# Mutating a minibinder against a STAS domain protein

The target is a STAS domain-containing protein from Pseudomonadota.

Target sequence: MNGKNAQMFEIQLGPSGEVVMAGRLDATQCDGALRFLEAVAAPRVIDLARLEYIASSGLRVFLLTQKRVRGSGAGLRLINVPPQIHDIFRYAGFDRIIDMSRAAG

Starting binder sequence: SRRLEVLSEEELRREARDLRETRRELIEYIREEHAEEGEEESPGFRIFMRQLTRELFSDEGFLIALELFAAQARRQ

This is the structural model for those sequences.
Amino acid sequence: MNGKNAQMFEIQLGPSGEVVMAGRLDATQCDGALRFLEAVAAPRVIDLARLEYIASSGLRVFLLTQKRVRGSGAGLRLINVPPQIHDIFRYAGFDRIIDMSRAAG
Amino acid sequence: SRRLEVLSEEELRREARDLRETRRELIEYIREEHAEEGEEESPGFRIFMRQLTRELFSDEGFLIALELFAAQARRQ
């Protein structure tokens, strides 16, 4: 019997046109997240304030999106990155290629 | 004590495998972007890439990153 207390992953456009992610970006959610980002013509800002969990495979979503956005001369910016998620990006080396800012405190 | 959702041994091994693959893809991305800007790989860029690769794939660096993934599950 598996527990069911994990927050469902959600991805949507916010009121200012930013992409908003919430919940758990695990391996099963990666294809859906990538398809959503591909449907956004020019994703620039991704708000991670409510992201609670990211699997290693979830990092690829950001890598592939960054590659596509860079092809048009822009770059992704991650905002409100929770400290534990920020550490994951840092130790995976992603702070070298993606602009990001941490959530306050 | 509290029961938190934790990664099973198999899930942890899968995370480790995926992390190594993702880091390899990251390294390749950085090389590709450097080449697309029309620049040949300078000796300085090669040294930078060697050092970055060593940091990401060292046993210490890898274990730290893996513990960060595991800690997410325990905080729930």
């Amino acid at each position: 019997m598996n527990g069911k207390n994990a927050q469902m992953f959600e991805i949507q456009l916010g009121p200012s046109g930013e992409v908003v992610m919430a919940g758990r970006l695990d391996a099963t959610q990666c294809d859906g997240a990538l398809r959503f980002l591909e449907a956004v013509a020019a994703p620039r800002v991704i708000d991670l304030a409510r992201l609670e969990y990211i699997a290693s495979s979830g990092l690829r979503v950001f890598l592939l999106t960054q590659k596509r956005v860079r092809g048009s001369g822009a770059g992704l910016r991650l905002i409100n990155v929770p400290p534990q998620i920020h550490d994951i990006f840092r130790y995976a080396g992603f702070d070298r290629i993606i602009d990001m800012s941490r959530a306050a405190g | 004590s509290r029961r938190l959702e934790v990664l099973s041994e198999e899930e942890l091994r899968r995370e480790a495998r995926d992390l190594r693959e993702t880091r390899r893809e990251l390294i390749e991305y950085i090389r590709e972007e450097h080449a697309e800007e029309g620049e040949e790989e300078s000796p300085g860029f090669r040294i930078f890439m060697r050092q970055l690769t060593r940091e990401l794939f060292s046993d210490e660096g890898f274990l730290i990153a893996l513990e960060l993934f595991a800690a997410q599950a325990r905080r729930q």

All structures and binding effects here are computed, not measured, and the predictions may be mistaken.

1. Q: Binder F48, in helix 3, rests against target R96. What does F48→Y do? A: Predicted binding is stronger than for the starting design. Tyrosine keeps the ring contact and adds a hydrogen bond to R96, so its hydroxyl probably accounts for the gain. This mutant becomes the incumbent, the best design so far and the base for further mutations.

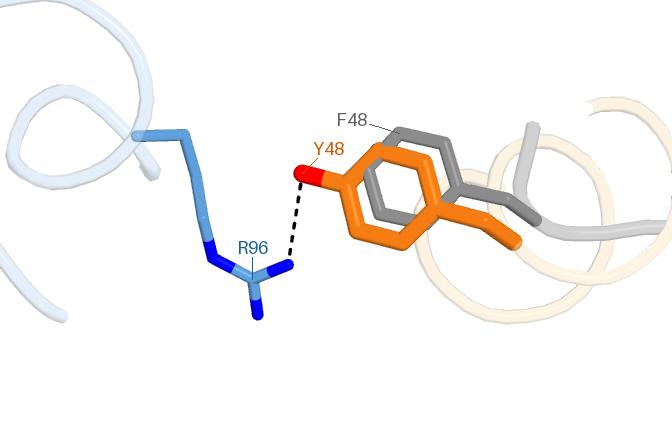
F48→Y beside target R96, with the old side chain in gray, the new one in orange and the target in blue. Here and below, any dashes link polar atoms that lie close in one sampled model; only those that persist from model to model count as bonds in the text.

2. Q: In binder helix 4, F69 touches target I54, A55, S56 and I88, while Q72 meets target Y53 and I88 and hydrogen-bonds to the I54 backbone. Binder Q76 has no steady contact. How does F69→W/Q72→F/Q76→Y fare? A: Computed binding goes down, and the incumbent stays. W69 trades target I54 for L59, F72 adds target Q84 and I85 but gives up the backbone bond, and Y76 only grazes the target. Extra bulk or the missing bond could be responsible.

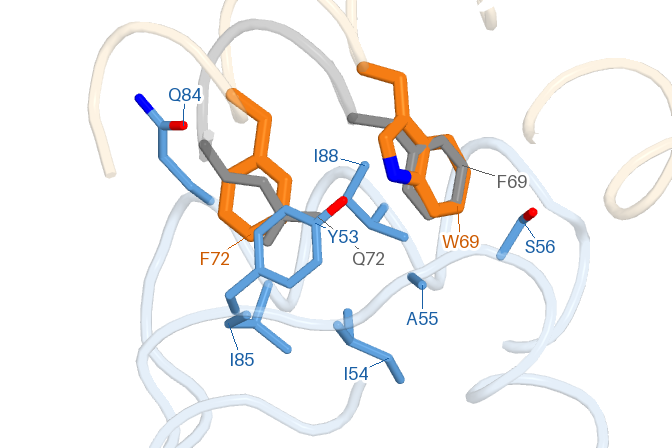
F69→W and Q72→F with target Y53, I54, A55, S56, Q84, I85 and I88.

3. Q: Binder L68 lies against target D87, I88 and Y91, next to binder F69 and its patch around target I54 and I88. What comes of L68→A/F69→Q? A: A predicted gain, and both mutations are carried forward. A68 has no steady contact, but Q69 takes over the bond to the target I54 backbone from Q72 and touches target Y53, Q84, I85 and I88. Binder F62 now reaches target S56 and L59. Smaller side chains may let helix 4 settle differently, though neither mutation can be credited alone.

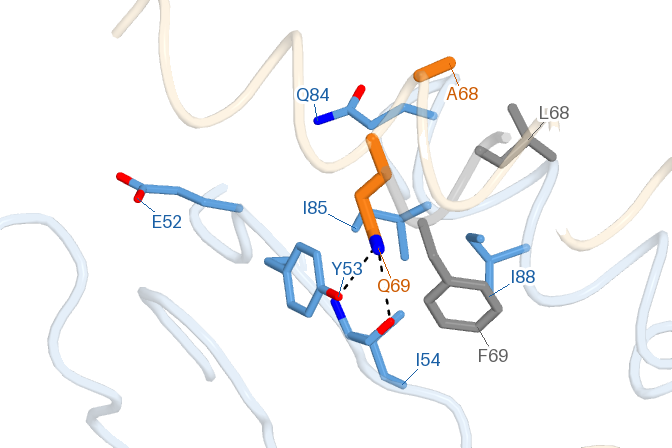
L68→A/F69→Q near target E52, Y53, I54, Q84, I85 and I88, with the old binder overlaid on the new pose.

4. Q: Binder F62 spans target S56, L59, I88, Y91 and A92. What happens with F62→V? A: The mutant is expected to be a weaker binder and is dropped. Valine reaches only Y91, and binder Q69 loses touch with target Q84 and I85. A short side chain probably leaves this largely hydrophobic patch underfilled.

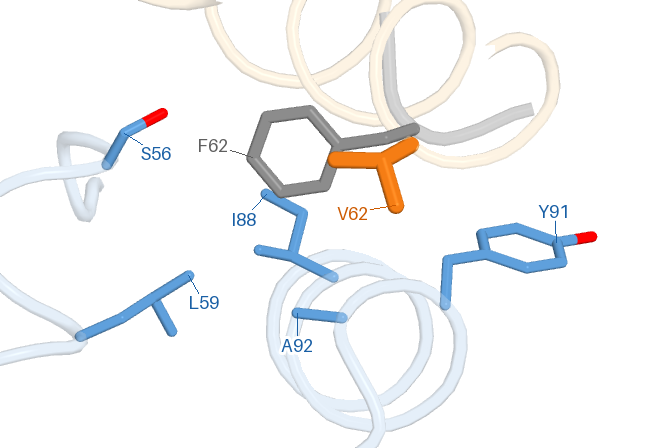
F62→V with target S56, L59, I88, Y91 and A92.

5. Q: Binder T22, in helix 2, touches target F94. Does T22→V make a difference? A: Predicted binding is about the same, so T22 stays. Valine keeps F94 and also meets target R60. It has nearly the shape of threonine, which suggests that the hydroxyl matters little in this pose.

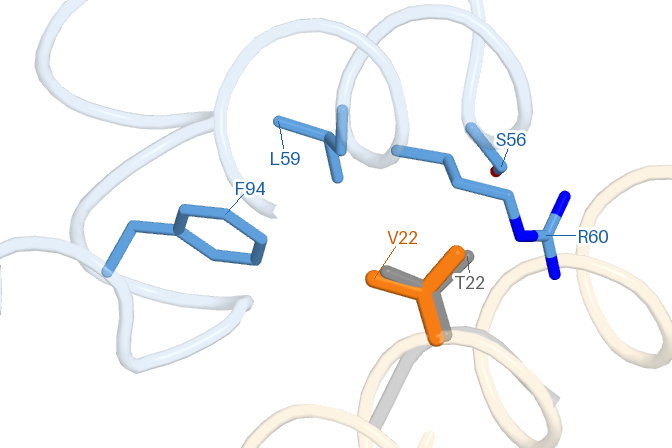
T22→V with target S56, L59, R60 and F94.

6. Q: Binder E55 forms a salt bridge with target R96, and binder A65 sits against target Y91. What is the effect of E55→K/A65→W? A: This is a predicted loss, and the incumbent stands. K55 makes no steady contact, W65 meets target S56 instead of Y91, and the pose shifts, separating binder L52 from R96. Reversing the charge near an arginine and putting a large ring in alanine's place are both plausible causes.

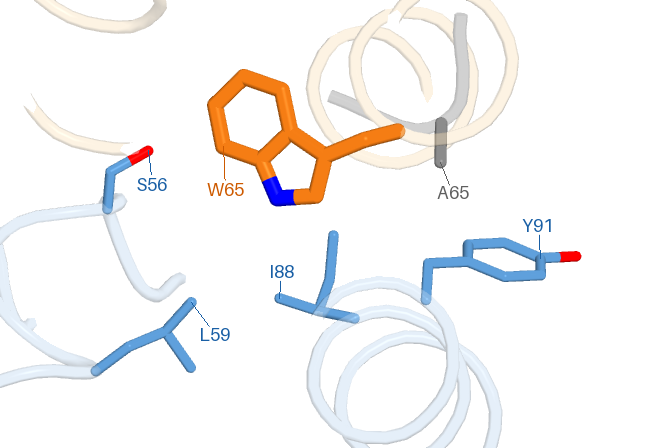
A65→W near target S56, L59, I88 and Y91, with the old binder overlaid on the new pose.

7. Q: At the binder's C-terminus, Q76 just brushes target E52. What about Q76→M? A: Computed binding holds roughly level, and the mutation is not kept. Methionine finds no steady partner, so this position seems peripheral.

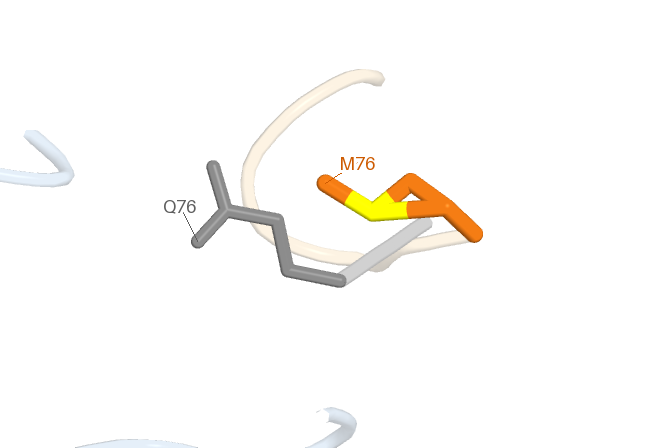
Q76→M, with the old binder overlaid on the new pose and no target residue close enough to draw.

8. Q: Binder E25 lies along target R60 and forms a salt bridge with it. How does E25→Q compare? A: Predicted binding hardly moves, and E25 is retained. Glutamine loses the bridge and only skims target R60 and L63. The charge pair apparently adds little, as is common when water can compete for both partners.

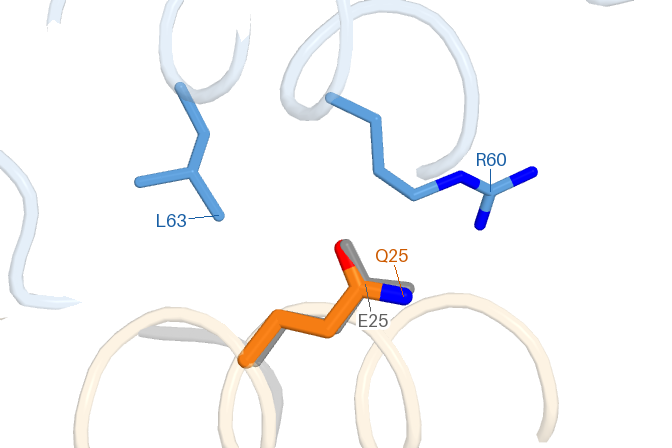
E25→Q with target R60 and L63.

9. Q: Binder R23 hydrogen-bonds to the backbone of target Y91. Where does R23→L lead? A: Computed binding goes up, making this the new incumbent. Leucine rests on target A92, and the pose shifts so that binder T22 bonds to the target S56 backbone and touches L59. Some contacts lapse, including binder F62 with target S56. A nonpolar side chain probably suits the surface at A92 better than a long, charged one.

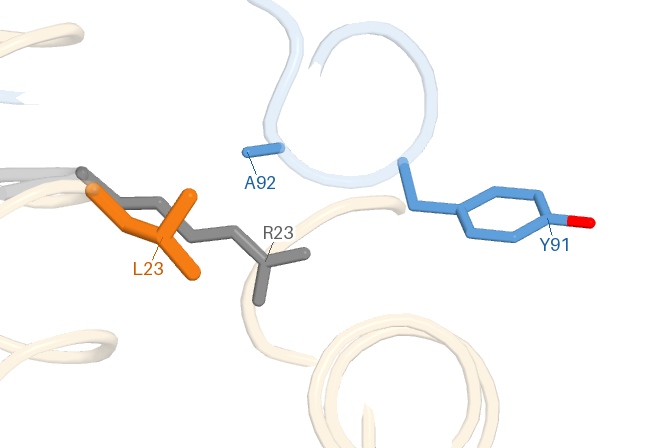
R23→L with target Y91 and A92.

10. Q: Binder L7 and R46 have no steady target contacts, while Q72 touches target Y53 and I88 and is again bonded to the I54 backbone. What does L7→W/R46→K/Q72→L give? A: The mutant is expected to be a stronger binder, and all three mutations are adopted. L72 nestles against target Y53, Q84, I85 and I88, while binder Q69 picks up the I54 bond. W7 only grazes Y53, and K46 has no steady partner. Leucine's fit to this mostly nonpolar patch is the likeliest explanation, but it is not tested alone.

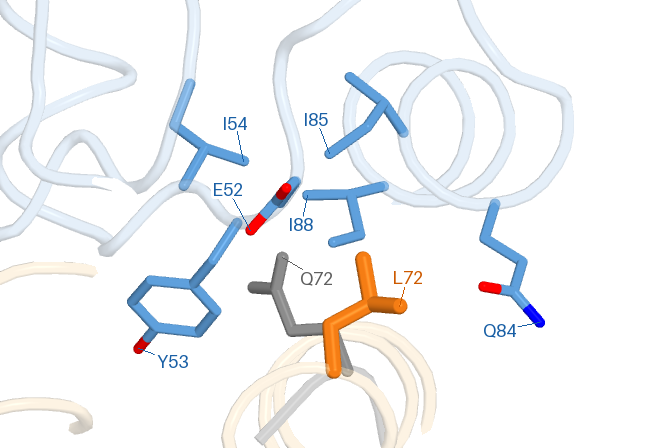
Q72→L with target E52, Y53, I54, Q84, I85 and I88.

11. Q: Binder G44, in helix 3, makes no steady contact with the target. Does G44→A matter? A: There is no clear predicted change, so glycine stays. Alanine generally favors helices, but it makes no target contact here either, and any added stability does not show in the result.

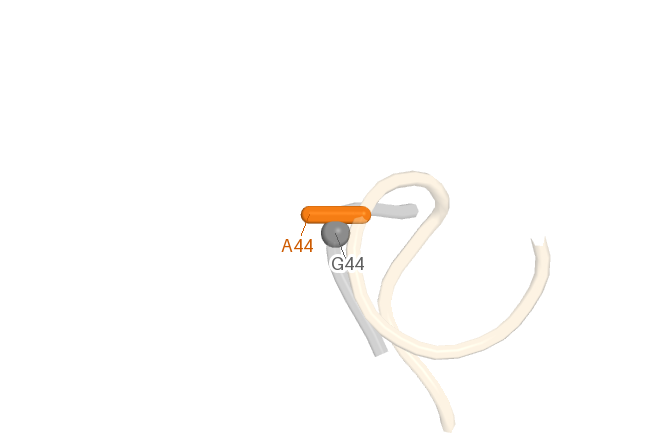
G44→A, with no target residue close enough to draw.

12. Q: Binder A65 touches target Y91, and L72 covers target Y53, Q84, I85 and I88. How does A65→S/L72→V turn out? A: Predicted binding is much as before, and neither mutation is kept. Serine hydrogen-bonds to the Y91 backbone, while valine retains only Y53 and Q84. The new bond may offset the lost packing, or both effects may be small.

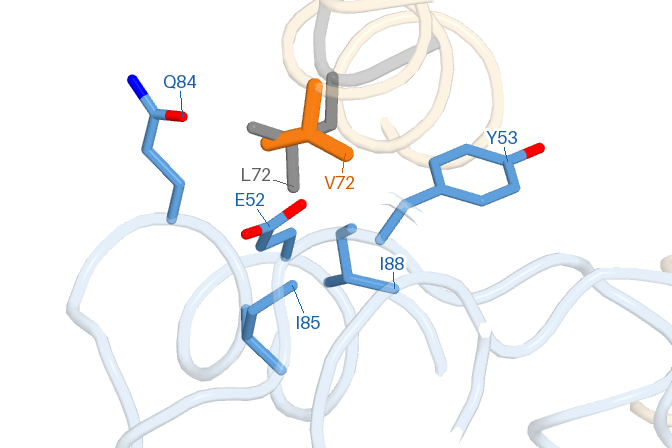
L72→V with target E52, Y53, Q84, I85 and I88.

13. Q: Binder Q69 hydrogen-bonds to target S56 and the I54 backbone, and touches I88. What follows from Q69→N? A: Predicted binding is weaker, so Q69 remains. Asparagine keeps I54 and I88 but loses the bond to S56, and binder E15 loses its own backbone bond to that serine. A polar side chain one carbon shorter probably fits this site less well.

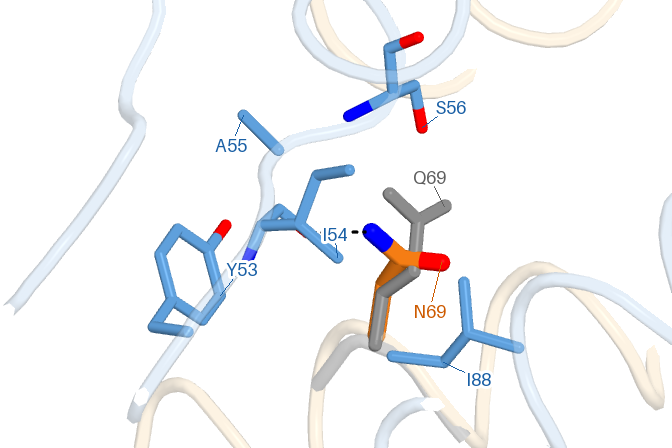
Q69→N with target Y53, I54, A55, S56 and I88.

14. Q: Binder Y29 lies across target L63, Q66, K67 and I97. Binder A73 touches target Y53 and bonds through its backbone to target R24, which is also near the like-charged binder R75. What does Y29→D/A73→P/R75→K do? A: It brings a large predicted loss and is discarded. No reliable bound arrangement emerges, so new contacts cannot be read. Aspartate would put a charge against nonpolar L63 and I97, and proline could distort the end of helix 4, but these are guesses.

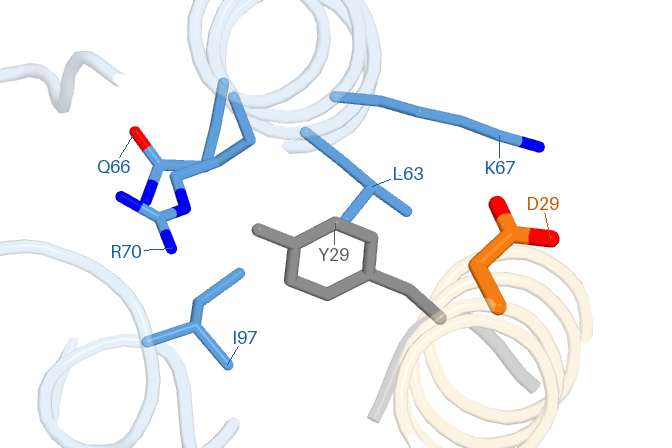
Y29→D near target L63, Q66, K67, R70 and I97, with the mutant overlaid on the earlier design's pose.

15. Q: Binder Y29 covers the target's L63 patch, Q69 bonds to target I54 and S56, and L72 sits by target I85 and I88. What about Y29→L/Q69→L/L72→V? A: Computed binding is essentially unchanged, and the incumbent is kept. L29 and V72 keep their predecessors' partners, while L69 gives up the hydrogen bonds but rests against target S56 and I88. Nonpolar contact may stand in for those bonds, a compensation that asparagine would be less able to offer.

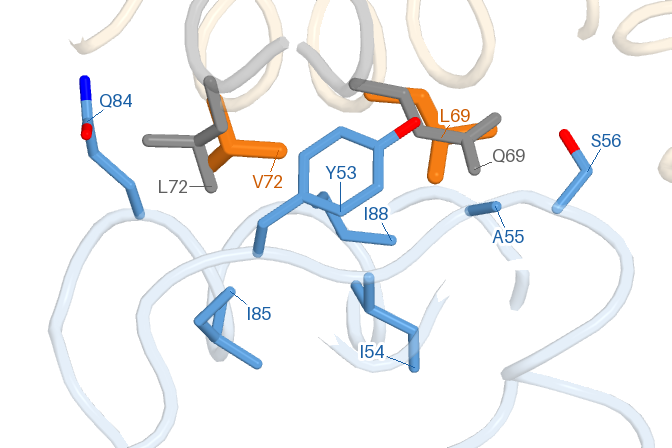
Q69→L and L72→V with target Y53, I54, A55, S56, Q84, I85 and I88.

16. Q: Binder L52 leans on target R96, the salt-bridge partner of binder E55. How does L52→Y/E55→V do? A: Computed binding goes down sharply, and the mutant is set aside. Y52 still touches R96 and adds a bond to the target G93 backbone, but V55 has no steady contact. As in mutant 6, the salt bridge is gone, which points to E55 without isolating it.

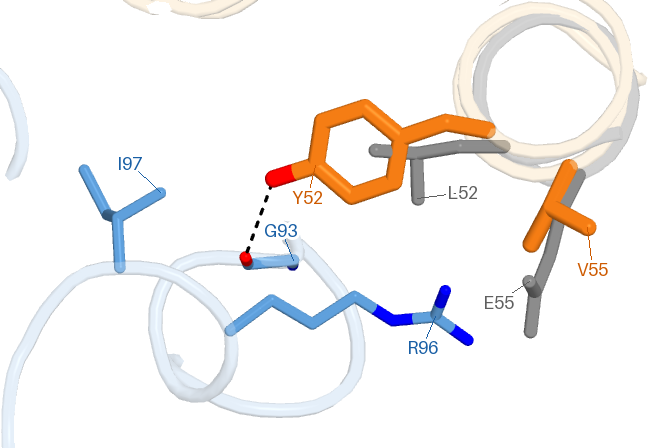
L52→Y/E55→V with target G93, R96 and I97.

17. Q: Binder T22 bonds to the target S56 backbone and touches L59, R60 and F94. Binder A73 meets target R24 and Y53, with R75 close to R24. What results from T22→G/A73→V/R75→S? A: The mutant is expected to be a far weaker binder and is rejected. Its placement on the target is too uncertain to interpret. Glycine removes the side chain and may loosen helix 2, though positions 73 and 75, also changed in mutant 14, could equally be involved.

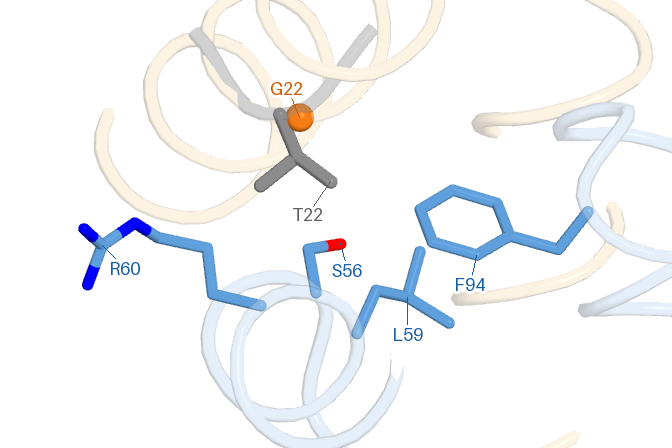
T22→G with target S56, L59, R60 and F94.

The best design overall is mutant 10, carrying L7→W/R23→L/R46→K/F48→Y/L68→A/F69→Q/Q72→L. Its predicted binding is far stronger than that of the starting design, and its interface is modelled with confidence.

Final binder sequence: SRRLEVWSEEELRREARDLRETLRELIEYIREEHAEEGEEESPGFKIYMRQLTRELFSDEGFLIALEAQAALARRQ

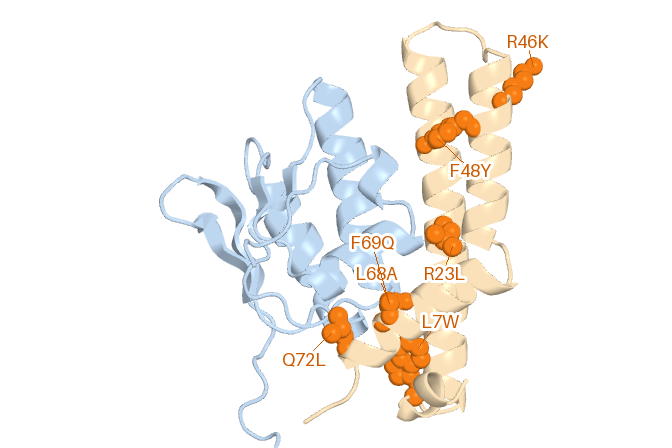
The final complex, with the target in pale blue, the binder in pale orange and side chains that differ from the start as orange spheres.

So what does this target want? The predictions favor nonpolar coverage with a few well-placed polar groups. On binder helix 2, that means a small, branched side chain at 22 by target F94, leucine at 23 against target A92, and tyrosine or leucine at 29 over target L63 and I97. Binder E15, L26 and I30 also line the interface but are untested. On helix 3, the preferred set around target R96 is a hydrogen-bonding Y48, a nonpolar L52 and an acidic E55.

On helix 4, the predictions favor keeping the ring at 62, small residues at 65 and 68, glutamine at 69 (or leucine, in combination), and leucine or valine at 72 by target Y53 and Q84. They argue against shortening F62 or swapping Q69 for asparagine. With less certainty, since the mutations came in groups, they also argue against bulky rings at 52, 65, 69 and 72, losing the acid at 55, glycine at 22, aspartate at 29, and replacing A73 and R75.